The target is a carrier domain-containing protein from a Flavobacteriales bacterium, and the sequence used may be just one domain of it.

Target sequence: MGIHSNKILIQTEIMTKEDFFNQVEELLELEGELETNADTSIEDILEIDSLGHITLISLIKDSFGVEIKAEDFSQFDTLEDIVSKIGEANFA

Starting design, an 85-residue minibinder: MEEEGGGLRLRVRRMEREGDNWIVDIEISNRRDTWIMIMFVDLSKPPRPRVKVEYSESLLSAVNTDQVRMLRRFLRRIVADVEAR

Predicted starting complex, target first:
């Protein structure tokens, strides 16, 4: 048996950017507080939910298998910067 | 304060007040590991408390999104408790 090393099972549904933004909005409870899209400020998100970075790190790991460290958040201005860090190829 | 569910146990070990600031030690455990999270709550600029946490990277590697949601809710309960005091 030569093939047994499929270490990562890819989800049958690839998440769109819009799906990702909707997940961020839902998990961080931003409805009615912020419009959640590519231009949404990371600083504004964290002002509403100062613990939001731990949720985002976990979501990104679970959804894309990408590790983002808490220290990386100083480099992000908007949600689009996070998308770029994840890699555009990982989105539908 | 203590909560258990989803494979995690969450417990406040200690709370200390310094002026308008609180320092809270939270024990987070599952069947295999125990972590300490330190939460800093700054109440000096109402109406919104400002919260920061320190934790080991190994915690976030070990927990899933549902467990993080539970953890975040627990932290919010602590903040509400210290605001009420």

The site centred on the target's L51 and a helical stretch carrying I54, T55, I57, S58, K61 and D62, with L27, L28 and the acidic loop residues E29 and D49 alongside. The binder met it with its fifth strand, two helices and their connecting loops. All structures and binding changes described here were predicted by computer, and none was measured.

## Trial 1: R48I/Y55L/V68I

Binder R48 grazed target E47 and I48, binder Y55 lay against target I54, and binder V68, in the second helix, touched target I54, T55 and S58. With all three replaced, predicted binding was greatly reduced from the starting design. No reliable complex emerged, and the loss could not be assigned to any one edit.

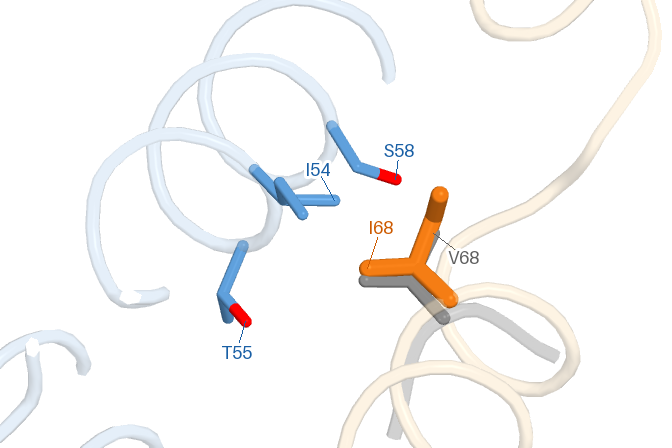
V68I beside target I54, T55 and S58, with the old side chain in gray, the new one in orange and target residues in blue. These views use one predicted model apiece and draw its polar contacts as dashes; the text counts only contacts that most of the models share.

## Trial 2: V68Y

Tyrosine alone replaced binder V68, the valine resting on target I54, T55 and S58. The variant ranked worse, and its placement was uncertain. An aromatic ring may be too bulky for a spot so close to the target's helix.

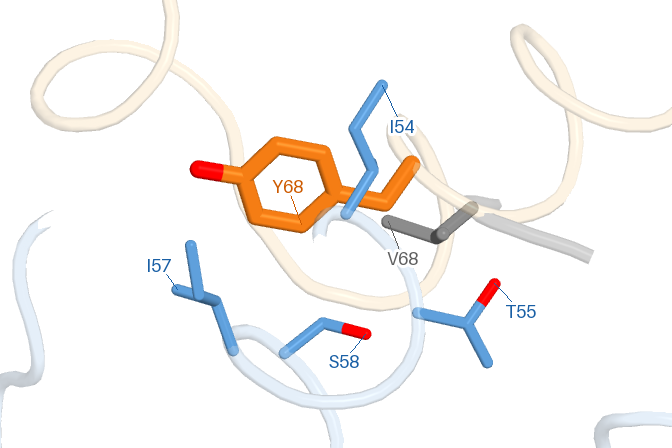
V68Y with target I54, T55, I57 and S58.

## Trial 3: L71E

Binder L71, in the second helix, had no consistent contact with the target. Glutamate there was expected to reduce affinity, and no dependable binding mode was found. The contacts did not explain this, though a charge near the target's hydrophobic patch could be costly.

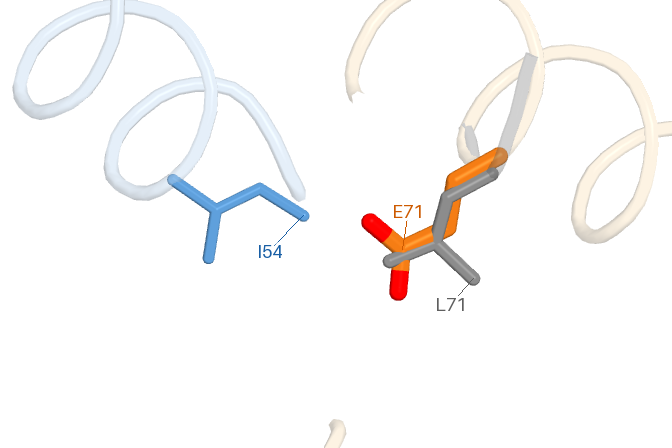
L71E near target I54.

## Trial 4: V68E

This edit put an acid in place of binder V68, against target I54, T55 and S58. Predicted affinity decreased, and the model could not settle on a complex. Covering a carboxylate without a positive partner probably cost more than hydrogen bonds to the target's hydroxyls could repay.

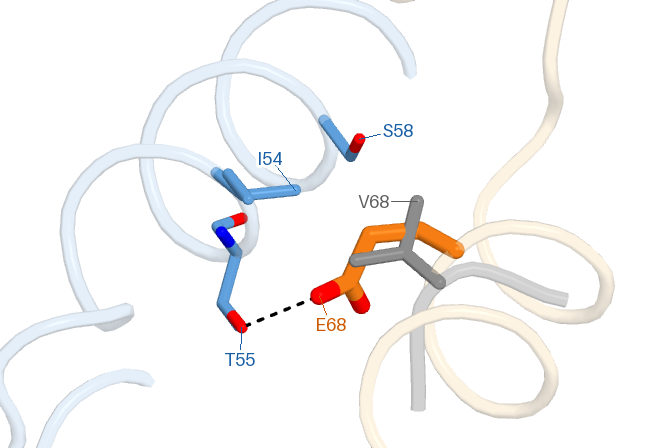
V68E with target I54, T55 and S58.

## Trial 5: R76V

Binder R76, in the second helix, formed salt bridges with target E29 and D49. The valine variant was expected to be a weaker binder. Its position on the target was unresolved, but a short, neutral side chain cannot pair with those acids, which likely explains the loss.

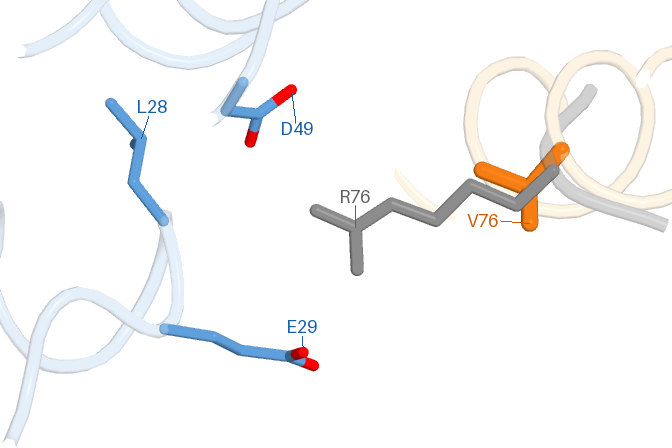
R76V with target L28, E29 and D49.

## Trial 6: L75G

Binder L75 sat against target L51. Glycine in its place reduced predicted binding and left no trustworthy model of the complex. The edit removed a hydrophobic side chain and may also have loosened the binder's second helix, since glycine favors flexibility.

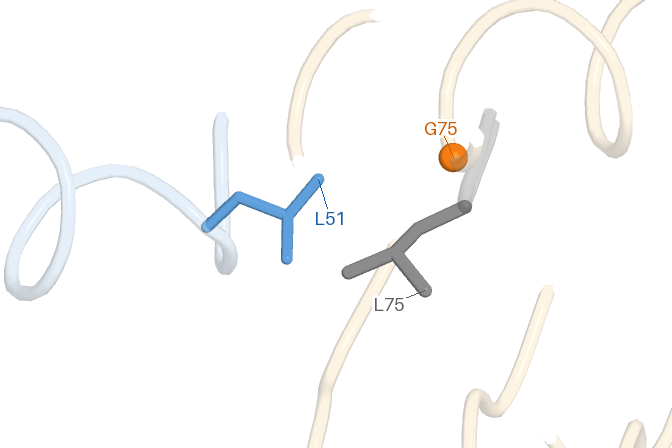
L75G beside target L51.

## Trial 7: V53Y/V68S/R76N

Binder V53, on the fifth strand, touched target L51, while binder V68 met the target's helix and binder R76 paired with target E29 and D49. The combination ranked worse, with no clear binding mode. Losing the charge at binder position 76 may have hurt, as with R76V, but the edits could not be separated.

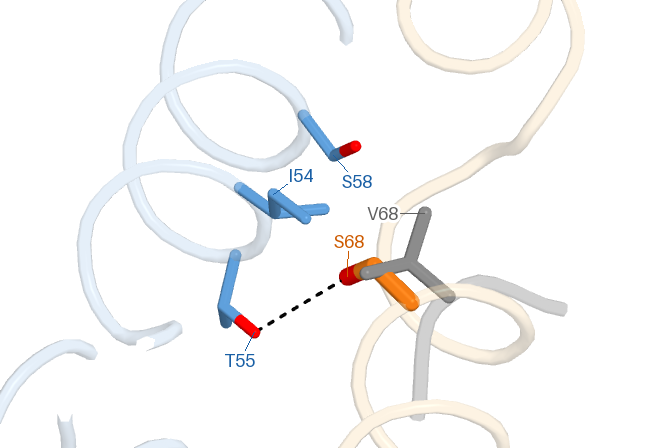
V68S with target I54, T55 and S58.

## Trial 8: L60M/N64Q/V68F

Binder L60, in the first helix, leaned on target I54 and I57, and its backbone hydrogen-bonded to target K61. Binder N64 only brushed target S58 and D62, and binder V68 lay on target I54, T55 and S58. Predicted affinity fell, and the docking was uncertain. Phenylalanine may have crowded the interface as tyrosine seemed to, though the other edits could have contributed.

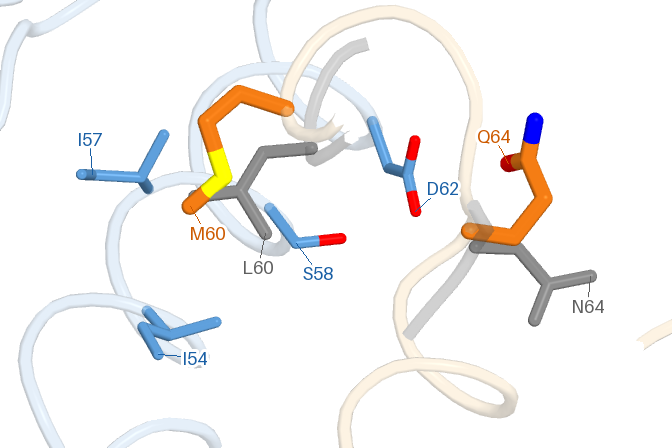
L60M and N64Q with target I54, I57, S58 and D62.

## Trial 9: E57Q/R69M/L71N

Binder E57 had marginal contact with target K69 and A70, binder R69 skimmed target L27, and binder L71 had no lasting partner. Predicted binding was essentially unchanged, so the starting design remained the running best.

Binder Q57 hydrogen-bonded to the backbone of target I68, binder M69 settled on target L27, and binder N71 just reached target I54. However, binder S61 lost its backbone hydrogen bond to target K61, and binder T65 left target L27. Gains and losses may have cancelled.

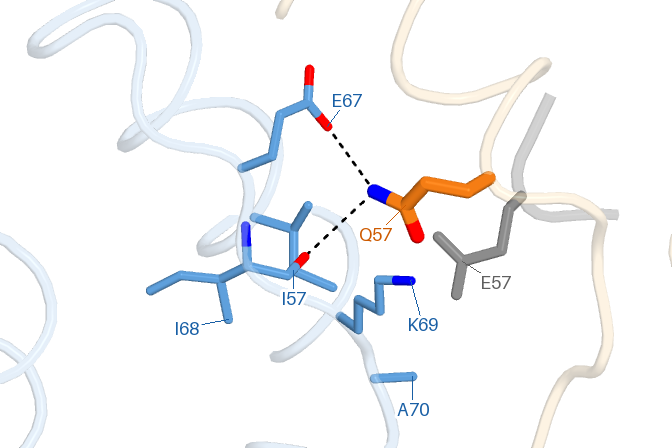
E57Q with target I57, E67, I68, K69 and A70.

## Trial 10: Y55K/V63I/R69E

Binder Y55 covered target I54, the backbone of binder V63 hydrogen-bonded to target K61, and binder R69 lightly touched target L27. This variant was expected to be a much weaker binder, and it could not be placed reliably. Losing the ring over target I54 or adding an acid near an already acidic surface could be responsible, but neither was tested alone.

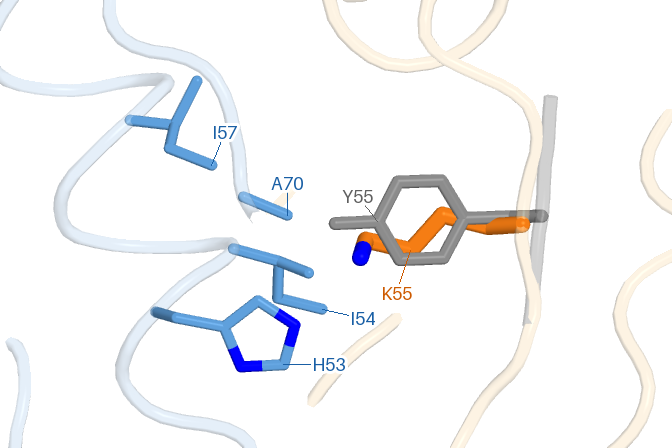
Y55K, with the variant laid onto the earlier design's pose, near target H53, I54, I57 and A70.

## Trial 11: L60A

Alanine replaced binder L60, which touched target I54 and I57 and bonded through its backbone to target K61. Predicted binding was greatly improved, and this design became the running best.

Binder A60 kept only the contact with target I54. Binder L59 now joined it there, binder Y55 hydrogen-bonded to that residue's backbone, and binder V53 rested on target S50. Binder V51 left target L51, and backbone hydrogen bonds from binder V63 and T65 to target K61 and S58, respectively, disappeared. The shorter side chain probably let the binder settle more closely around target I54.

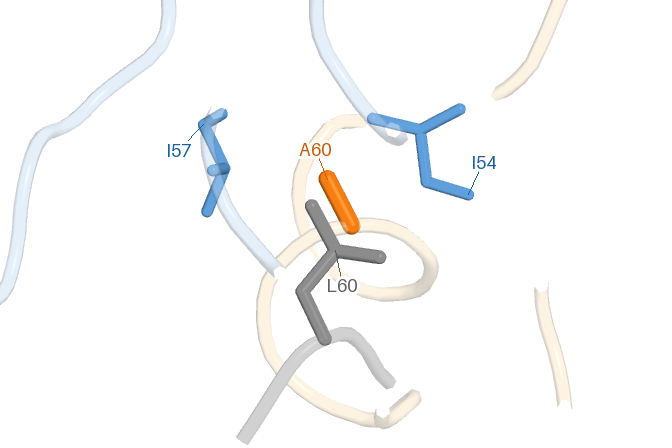
L60A with target I54 and I57.

## Trial 12: L59M/A60M/T65I

In the running best, binder L59 and A60 both touched target I54, while binder T65 lay against target L27 and D62 and hydrogen-bonded to D62. Together, the edits were expected to reduce affinity.

Binder M59 lost steady contact, and binder M60 recreated the original leucine's contacts. Binder I65 spread over target L27, S58, L59 and D62, but lacked the hydroxyl for a side-chain hydrogen bond. The bond from binder Y55 to target I54 also vanished. The interface seemed to slip back toward its starting arrangement, although no edit was isolated.

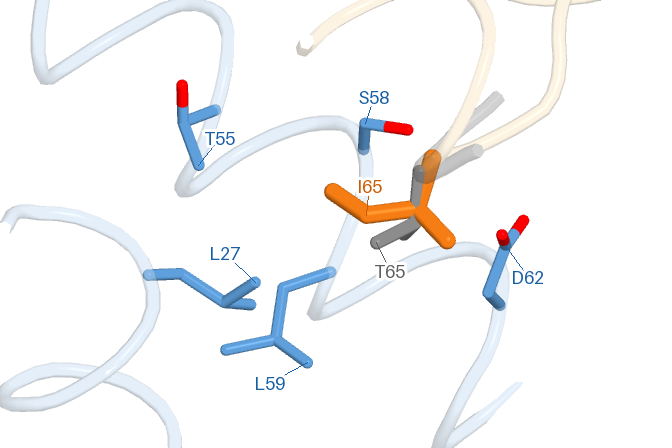
T65I with target L27, T55, S58, L59 and D62.

## Trial 13: V68I

Binder V68, now resting on target T55, was enlarged by one carbon. The result ranked worse than the L60A design. Binder I68 reached target I54 as well, and binder T65 regained its backbone bond to target S58, but binder R72 came off target L51. Even this small addition may have displaced the second helix, consistent with a tight space.

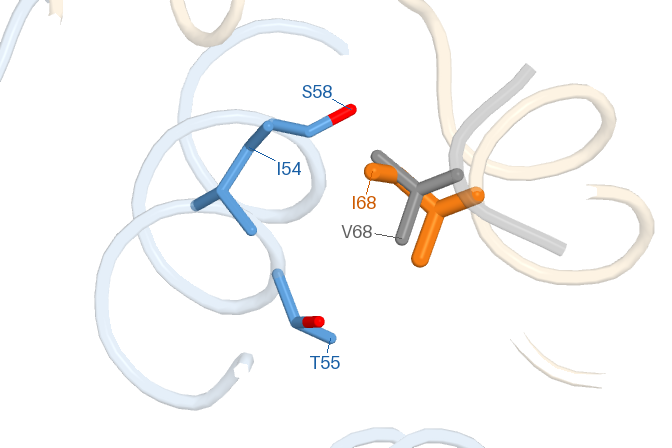
V68I with target I54, T55 and S58.

## Trial 14: V53A

Binder V53 lay against target S50. Trimming it to alanine left predicted affinity about the same, and the edit was not kept. Binder A53 only grazed target S50 and L51. Binder Y55 gained contact with target L51 as binder R72 lost it, suggesting that neighbours could compensate at this edge.

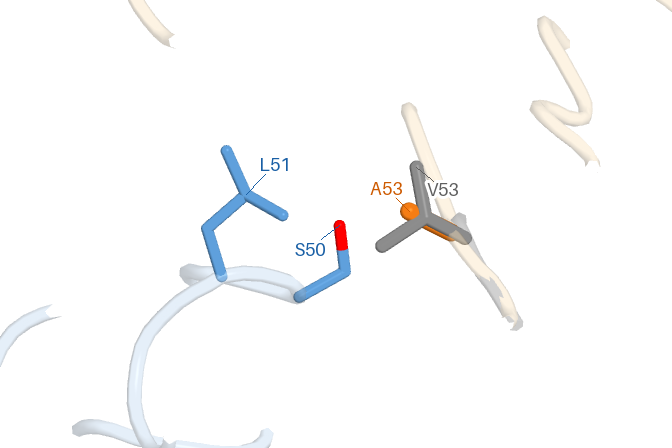
V53A with target S50 and L51.

## Trial 15: A60N

Binder A60, which touched target I54, became asparagine. Predicted affinity increased, making this the new running best. Binder N60 lay against both target I54 and I57, although binder Y55 lost its hydrogen bond to the backbone of target I54. Asparagine may be large enough to reach target I57 without the crowding inferred for the bulkier leucine and the longer methionine.

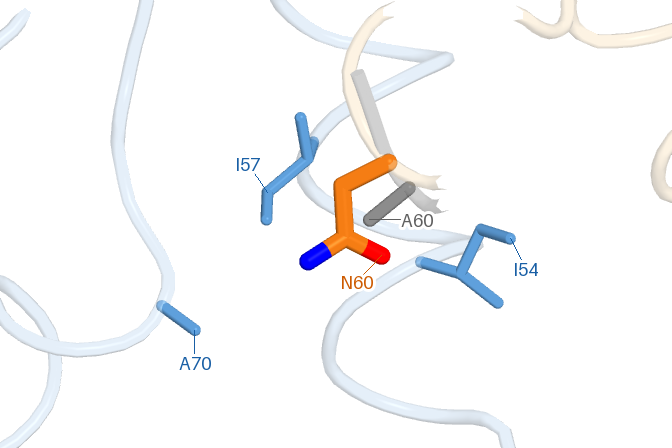
A60N with target I54, I57 and A70.

## Trial 16: S61Q/M70V/R76K

The backbone of binder S61 hydrogen-bonded to target K61, binder M70 had no regular target contact, and binder R76 paired with target E29. The edits were expected to enhance affinity, and all three were carried forward.

Binder Q61 kept the backbone bond and added a hydrogen bond to the backbone of target I68. Binder K76 preserved the salt bridge, and binder V70 made no steady contact. Binder V51 replaced V53 on target S50, while binder V68 and L71 gained contact with target I54 and L51, respectively. Glutamine's longer reach is a plausible cause, but the gain belongs to the set.

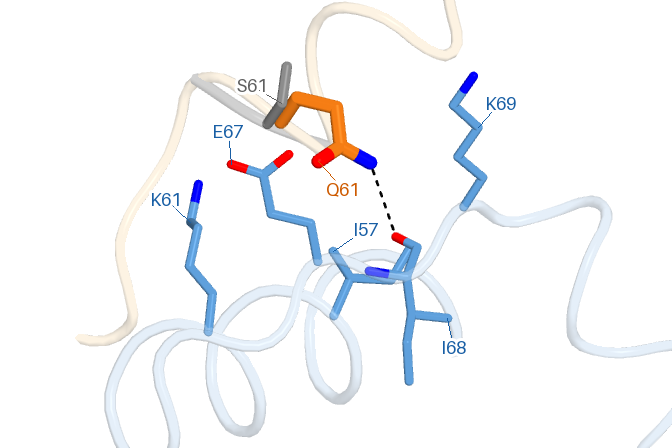
S61Q with target I57, K61, E67, I68 and K69.

## The final design and what the target favors

The best design overall carried L60N/S61Q/M70V/R76K. It ranked far better than the start, and its interface was predicted with confidence.

Final sequence: MEEEGGGLRLRVRRMEREGDNWIVDIEISNRRDTWIMIMFVDLSKPPRPRVKVEYSESLNQAVNTDQVRVLRRFLKRIVADVEAR

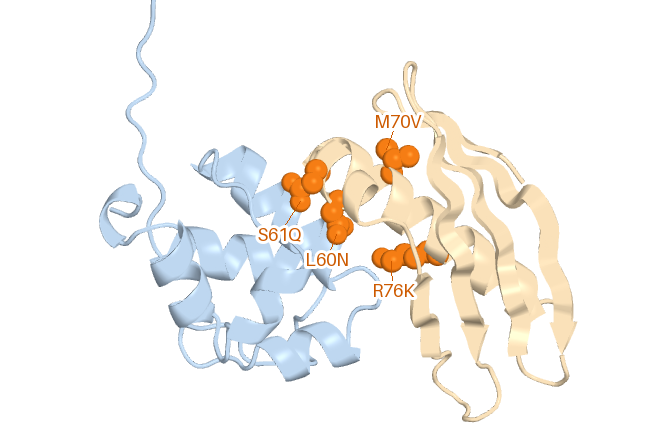
The final complex, with the target in pale blue, the binder in pale orange and side chains that differ from the start as orange spheres.

The predictions favor a close, largely hydrophobic fit around target L51 and I54. In the final model, binder M37, V53, L71 and L75 covered target L51, while binder Y55, L59, N60, V63 and V68 surrounded target I54. Binder position 60 did best with a compact side chain, asparagine ahead of alanine, and position 68 with valine. Position 53 tolerated alanine.

Around that core, the predictions favor positive side chains at binder positions 72 and 76, facing target E29 and D49. Binder T65 hydrogen-bonded to target D62 and Q61 to the backbone of target I68, though neither binder position was tested alone.

The predictions argue against long or bulky hydrophobic residues at binder position 60, anything larger than valine at 68, glutamate at 68 or 71, glycine at 75 and loss of the charge at 76. Replacing binder Y55 also looks risky, although it was only tried alongside other edits.